Client: The target is a DUF4351 domain-containing protein from a Deltaproteobacteria bacterium: MAGPEAKDVVMTAGERLIQQGEQRGIQQGERALLLRQLKKRFGNQVDAGIERCVEAASSEQIATWADRVLSATTLAEVLGH

The starting antibody Fv is: VH: QVQLVQSGAEVKKPGSSVKVSCKASGGTLRNNLLSWVRQAPGQGLEWMGWIYARFGITNYAQKFQGRVIITADESSNTAYMELNSLKSEDTAVYYCAKEQFIPGSGVRYRVPFVFYIWGQGTMVTVSS VL: DIVLTQTPLSLPVSLGDQASISCRSSQSLLDSDGSSSLHWYLQKPGQSPKLLIYKASNRASGVPDRFSGSGSGTDFTLKISRVEAEDLGVYFCSQGSPKYPTTFGAGTKLELK

Consultant: Every structure and change in binding discussed here is a computed prediction, with no laboratory measurement behind it.

Client: Numbering sequentially along the heavy (H:) and light (L:) chains, what does L:P98I + L:K99Y do?

Consultant: In CDR-L3, L:Pro98 rests against target Glu55, and L:Lys99 against target Arg24 and Gln28. Predicted binding is reduced, and no reliable pose emerges. Losing proline may loosen the loop, but either mutation could be responsible.

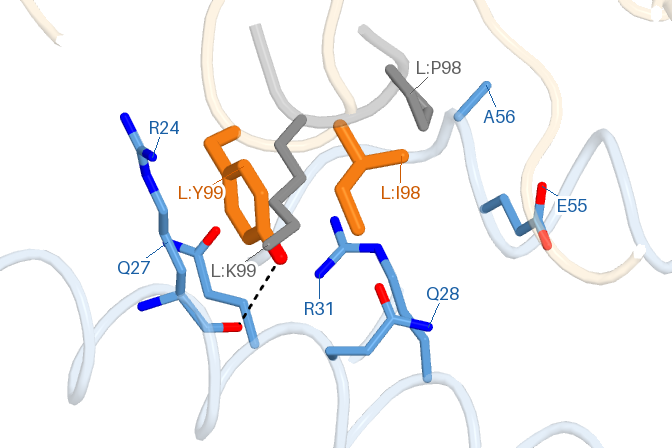
L:P98I + L:K99Y near target Arg24, Gln28 and Glu55, with old side chains gray, new ones orange and target residues blue. Dashes in these pictures mark polar contacts in a single prediction; the discussion ignores those that don't recur across predictions.

Client: What about H:Y52S + H:P112R + L:Y100E?

Consultant: H:Tyr52 covers target Gly49, Ile50 and Cys53, H:Pro112 meets target Arg52, and L:Tyr100 grazes target Arg24. The variant ranks worse, with an uncertain pose. Serine probably leaves the tyrosine's patch uncovered, and the new arginine could repel target Arg52.

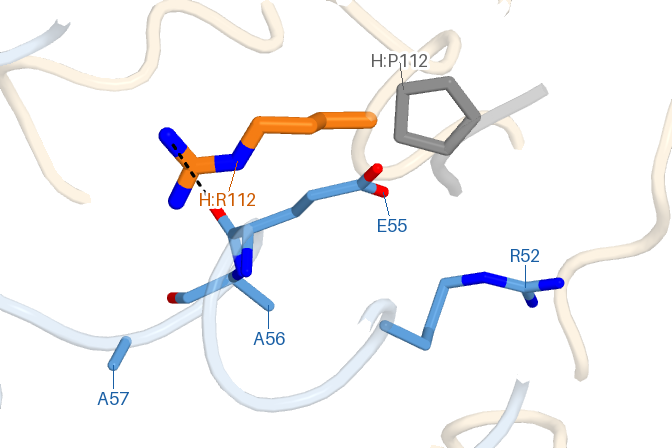
H:P112R with target Arg52, Glu55 and Ala56.

Client: And H:E99H + H:F113L, both in CDR-H3?

Consultant: H:Glu99 forms a salt bridge with target Arg52, while H:Phe113 lies on target Ala56. Predicted affinity decreases sharply. The pose is unreliable, but histidine cannot supply the negative charge, which is a plausible cause.

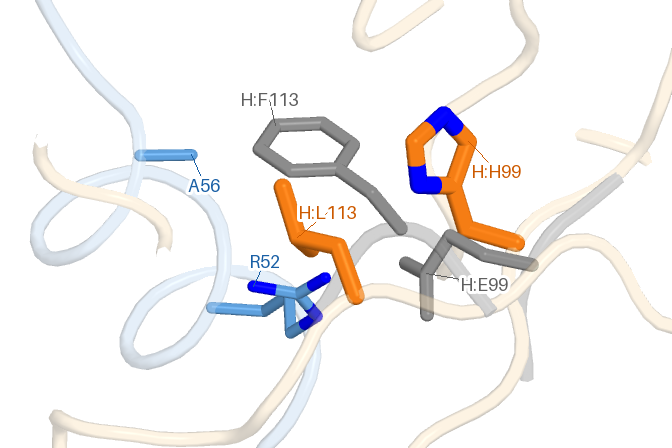
H:E99H + H:F113L overlaid on the earlier pose, by target Arg52 and Ala56.

Client: How does H:L33E + H:I57V fare?

Consultant: H:Leu33 in CDR-H1 brushes target Arg52, Cys53 and Ala56. H:Ile57 in CDR-H2 nestles against target Cys53, Trp65 and Leu79. The pair is predicted to be very harmful, leaving no dependable pose. Valine may underfill that hydrophobic patch, and glutamate may be costly to bury.

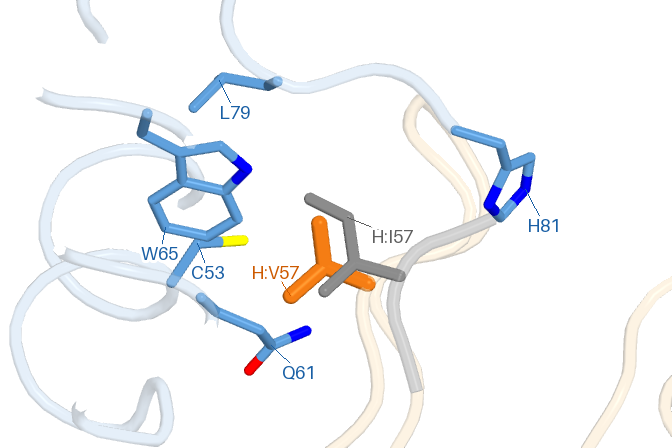
H:I57V with target Cys53, Trp65 and Leu79.

Client: Next is H:L33Y + H:P112R + L:K99G.

Consultant: These replace the lightly touching leucine, the proline on target Arg52 and the lysine on target Arg24 and Gln28. The variant ranks far worse and cannot be placed confidently. Crowding by tyrosine, repulsion from arginine or a floppier CDR-L3 could each contribute.

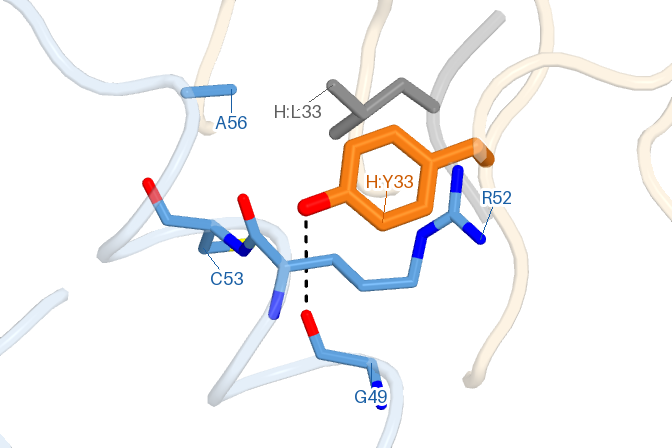
H:L33Y with target Arg52, Cys53 and Ala56.

Client: What happens with L:G96S + L:K99Y + L:Y100L?

Consultant: L:Gly96 has no stable contact, L:Lys99 lies on target Arg24 and Gln28, and L:Tyr100 skims that arginine. Predicted binding is greatly improved, making this the running best. L:Tyr99 lies against target Gln27 and Arg31, while the new serine and leucine make no lasting contact. Elsewhere, H:Phe113 reaches target Arg52, L:Gln27 meets target Gln20, and L:Ser28 gains a backbone hydrogen bond with target Arg24. A neutral ring probably suits this arginine-rich helix better than lysine, though the credit belongs to the whole set.

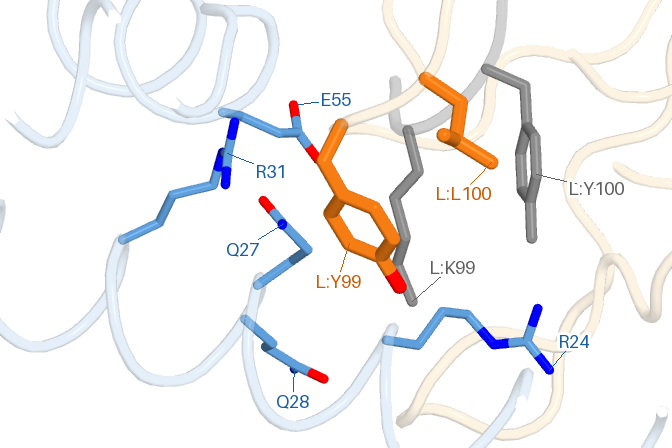
L:K99Y + L:Y100L with target Arg24, Gln27, Gln28 and Arg31.

Client: On that new base, what does H:F55Y + H:T58G do?

Consultant: H:Phe55 sits among target Ile50, Leu75, Ala76 and Leu79, and the backbone of H:Thr58 hydrogen-bonds to target Gln61. The pair is predicted to impair binding severely. Glycine keeps the backbone bond, but tyrosine retains only target Ile50, suggesting that its hydroxyl fits this greasy patch poorly. L:Pro98 also loses target Glu55.

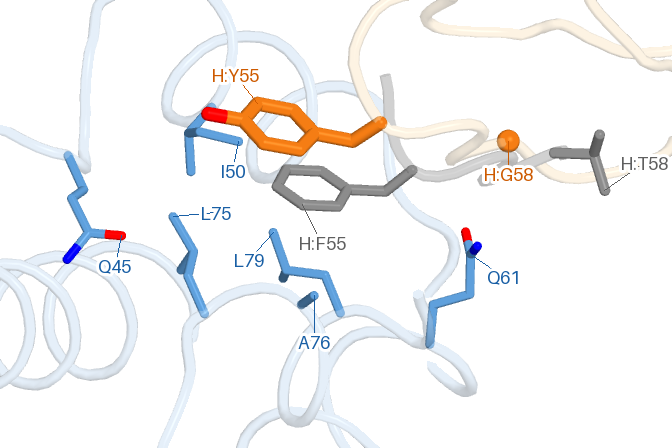
H:F55Y + H:T58G with target Ile50, Gln61, Leu75 and Leu79.

Client: And H:L33A + H:I57V + L:P98N?

Consultant: In the running best, H:Leu33 contacts target Arg52, H:Ile57 the patch around target Trp65, and L:Pro98 target Glu55. Predicted affinity decreases steeply, with no trustworthy pose. Trimming the hydrophobic side chains may leave gaps, and asparagine lacks proline's rigidity.

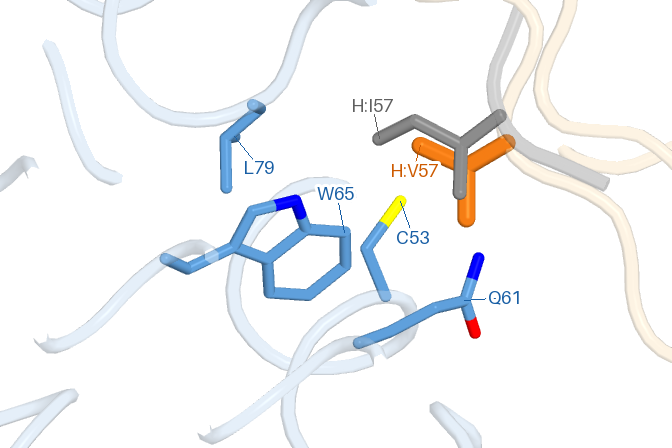
H:I57V beside target Cys53, Trp65 and Leu79.

Client: What about H:R54L + H:F55W?

Consultant: H:Arg54 makes a salt bridge with target Asp47, next to H:Phe55 in its hydrophobic patch. This ranks far worse. Leucine hardly reaches the aspartate, whereas tryptophan keeps the phenylalanine's contacts and adds a backbone hydrogen bond with target His81. The aspartate may be left without a polar partner, or the larger ring may fit awkwardly. The contacts do not settle it.

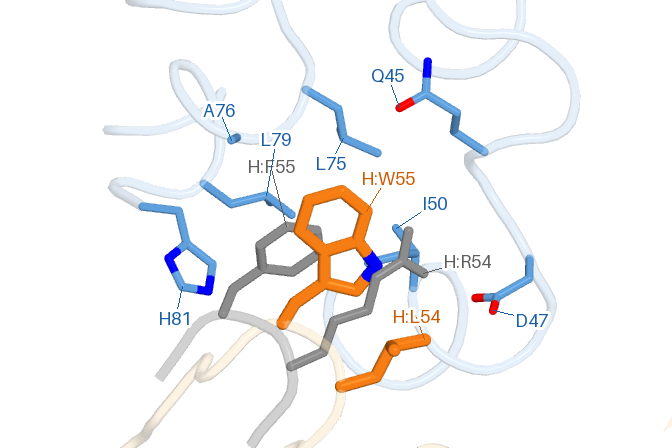
H:R54L + H:F55W with target Asp47, Ile50, Leu75 and His81.

Client: How does H:Y52I + H:G56R turn out?

Consultant: H:Tyr52 lies across target Gly49, Ile50 and Cys53, while H:Gly56 has no regular partner. Predicted binding is greatly reduced, and the pose is in doubt. A flat ring probably suits the shallow surface at target Gly49, and the CDR-H2 turn may need its glycine.

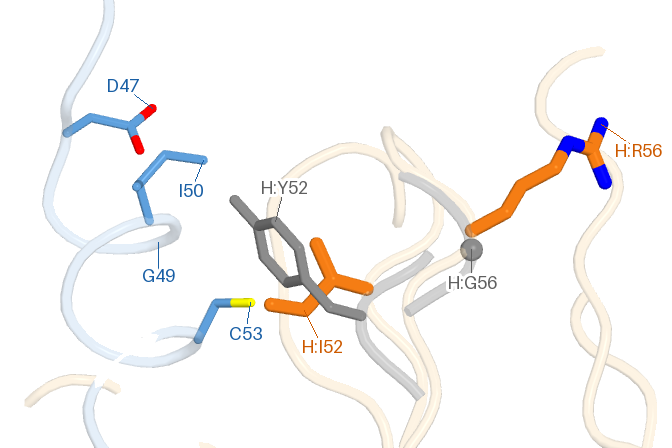
H:Y52I + H:G56R with target Gly49, Ile50 and Cys53.

Client: And H:L33K + H:R54H + H:G56N?

Consultant: These change the leucine on target Arg52, the arginine paired with target Asp47 and the same glycine. Together they are predicted to be very harmful. No convincing pose results, but lysine could repel target Arg52, and the turn again loses its glycine.

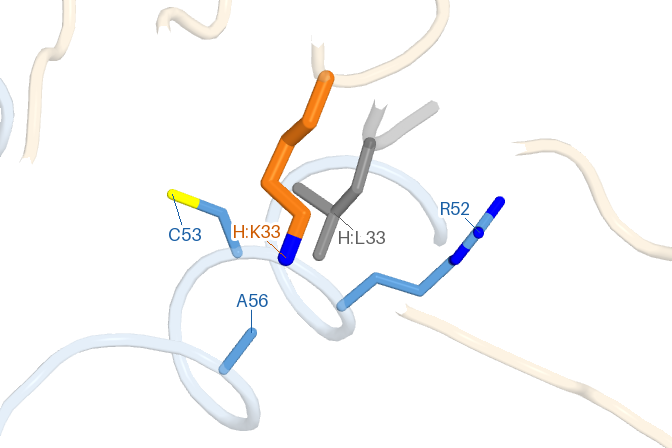
H:L33K with target Arg52, Cys53 and Ala56.

Client: What does H:R54N + H:R110P do?

Consultant: Both arginines form salt bridges, H:Arg54 with target Asp47 and H:Arg110 with target Glu55. Predicted affinity increases, and this becomes the running best. Asparagine only grazes the aspartate and proline has no stable contact, but the pose shifts. H:Tyr52 now hydrogen-bonds to target Asp47 and H:Thr58 to target His81. H:Asn59 trades a bond to the backbone of target Ala56 for packing on Ala57, and H:Phe55 leaves target Ala76 and Leu79. The new fit apparently outweighs the lost bridges, though neither mutation can be credited alone.

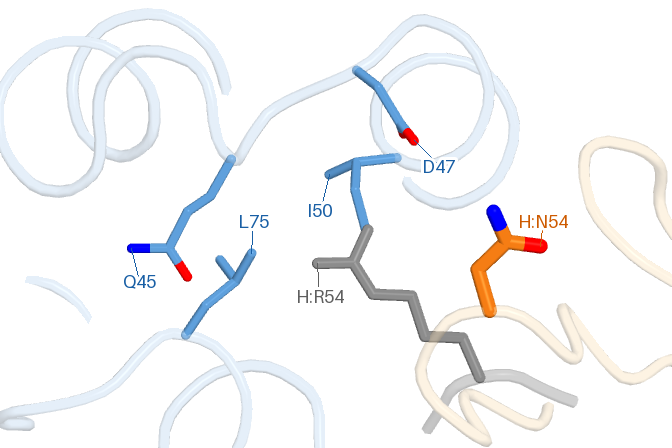
H:R54N with target Gln45, Asp47 and Ile50.

Client: From there, what about H:V111S + L:Y99R?

Consultant: H:Val111 makes no lasting contact, while L:Tyr99 now spans target Arg24, Gln27, Gln28 and Arg31. The variant ranks far worse. Serine finds no partner, and arginine keeps only target Gln28 while sitting close to target Arg31, so repulsion is a likely cause. The pose moves, and the heavy chain loses contacts with target Ala57 and His81.

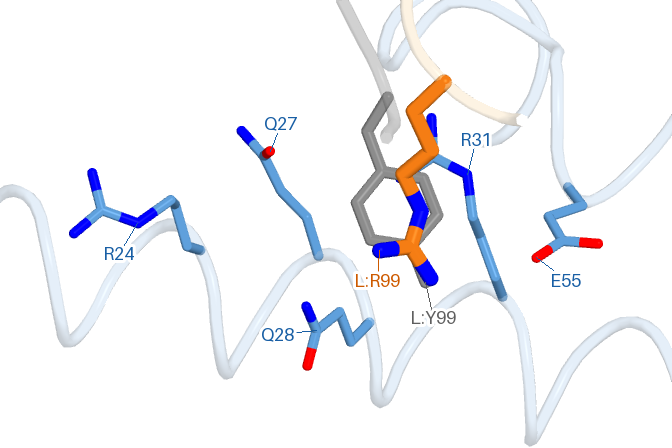
L:Y99R with target Arg24, Gln28 and Arg31.

Client: The next round is H:L33S + L:P98I.

Consultant: H:Leu33 leans on target Arg52, and L:Pro98 now lies against target Arg24. Predicted binding is sharply reduced, without a credible pose. Serine may be too small to support target Arg52, and CDR-L3 may lose its shape.

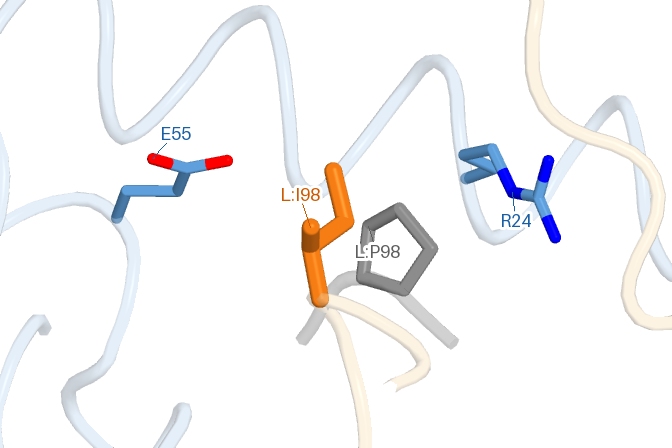
L:P98I overlaid on the earlier pose, by target Arg24 and Glu55.

Client: What if the pair is L:P98I + L:T102I?

Consultant: L:Pro98 touches target Arg24, whereas L:Thr102 has no steady partner. This is predicted to impair binding heavily. L:Ile98 only skims target Glu55, and L:Ile102 makes no stable contact. The hydrogen bonds from L:Ser28 to target Gln20 and from H:Thr58 to target His81 disappear, hinting that this loop's shape helps seat both chains.

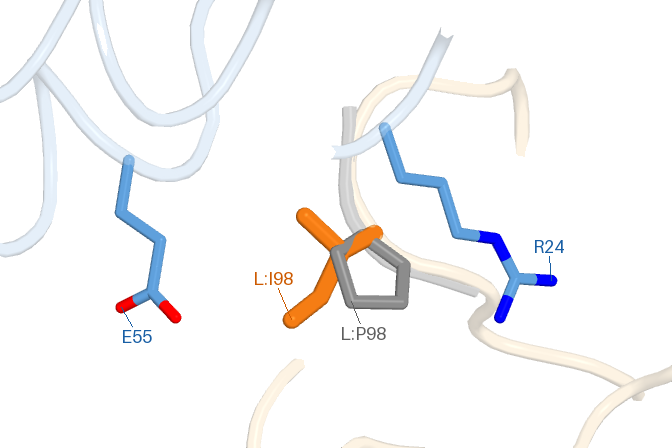
L:P98I with target Arg24 and Glu55.

Client: And H:P112T + L:L30V + L:P98I?

Consultant: H:Pro112 rests on target Arg52. L:Leu30 in CDR-L1 makes a backbone hydrogen bond with target Arg24, which L:Pro98 also touches. Predicted affinity decreases greatly. Threonine and valine lose those contacts, and isoleucine lies on target Glu55 instead. The pose shifts, giving up contacts with target Ala57 and His81. The prolines may have been holding their loops in register.

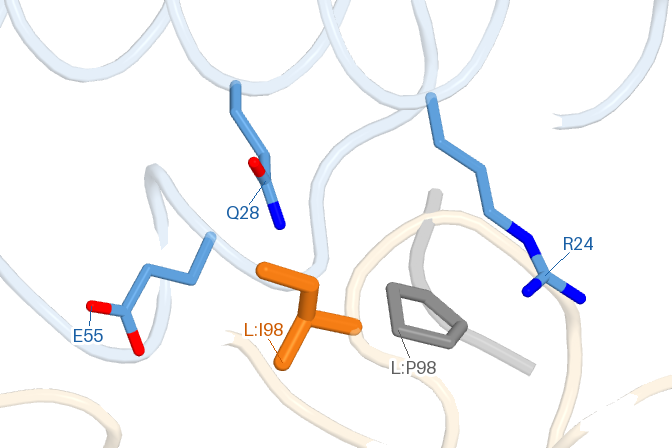
L:P98I with target Arg24, Gln28 and Glu55.

Client: What about H:F113Y + L:Y99K?

Consultant: H:Phe113 covers target Ala56, and L:Tyr99 lies along the helix from target Arg24 to Arg31. The pair ranks far worse. The new tyrosine scarcely touches target Arg52 and Ala56, while lysine keeps only target Arg24, a like charge, and the pose shifts. As with arginine earlier, a positive charge at L:99 seems ill suited, though the added hydroxyl may also matter.

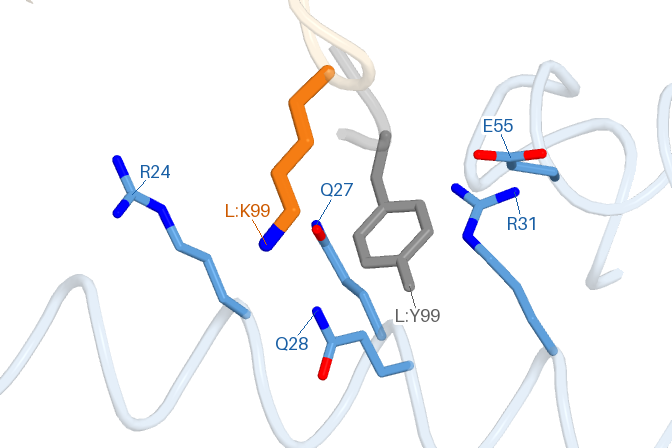
L:Y99K with target Arg24, Gln27, Gln28 and Arg31.

Client: Which design is best overall?

Consultant: The one carrying H:R54N + H:R110P + L:G96S + L:K99Y + L:Y100L. It ranks far better than the start, with a confidently predicted interface. Its sequence is: VH: QVQLVQSGAEVKKPGSSVKVSCKASGGTLRNNLLSWVRQAPGQGLEWMGWIYANFGITNYAQKFQGRVIITADESSNTAYMELNSLKSEDTAVYYCAKEQFIPGSGVRYPVPFVFYIWGQGTMVTVSS VL: DIVLTQTPLSLPVSLGDQASISCRSSQSLLDSDGSSSLHWYLQKPGQSPKLLIYKASNRASGVPDRFSGSGSGTDFTLKISRVEAEDLGVYFCSQSSPYLPTTFGAGTKLELK

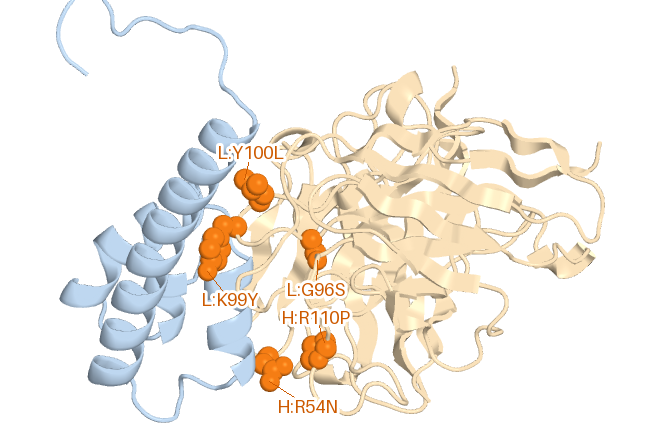
The whole final complex, with the target pale blue, the binder pale orange and the changed side chains as orange spheres.

Client: So what does this target want from a binder?

Consultant: The predictions favor a hydrophobic and aromatic core over target Ile50, Cys53, Ala56, Trp65, Leu75 and Leu79, supplied by H:Trp50, H:Tyr52, H:Phe55, H:Ile57 and H:Phe113. Around it they favor neutral hydrogen-bonding groups: H:Tyr52 to target Asp47, and H:Thr58 and H:Asn59 to the region of target Gln61 and His81. The salt bridges to target Asp47 and Glu55 appear dispensable.

The target's arginines seem to want acids and uncharged packing. H:Glu99 pairs with target Arg52, flanked by H:Leu33 and H:Pro112. L:Asp31 pairs with target Arg24, supported by L:Leu30, L:Ser97 and L:Pro98, while the ring of L:Tyr99 extends to target Arg31.

The predictions argue against positive charges facing those arginines, smaller side chains or extra hydroxyls in the core, and replacing H:Leu33, H:Gly56, H:Pro112 or L:Pro98. Since every round combines mutations, each single-position preference remains an inference.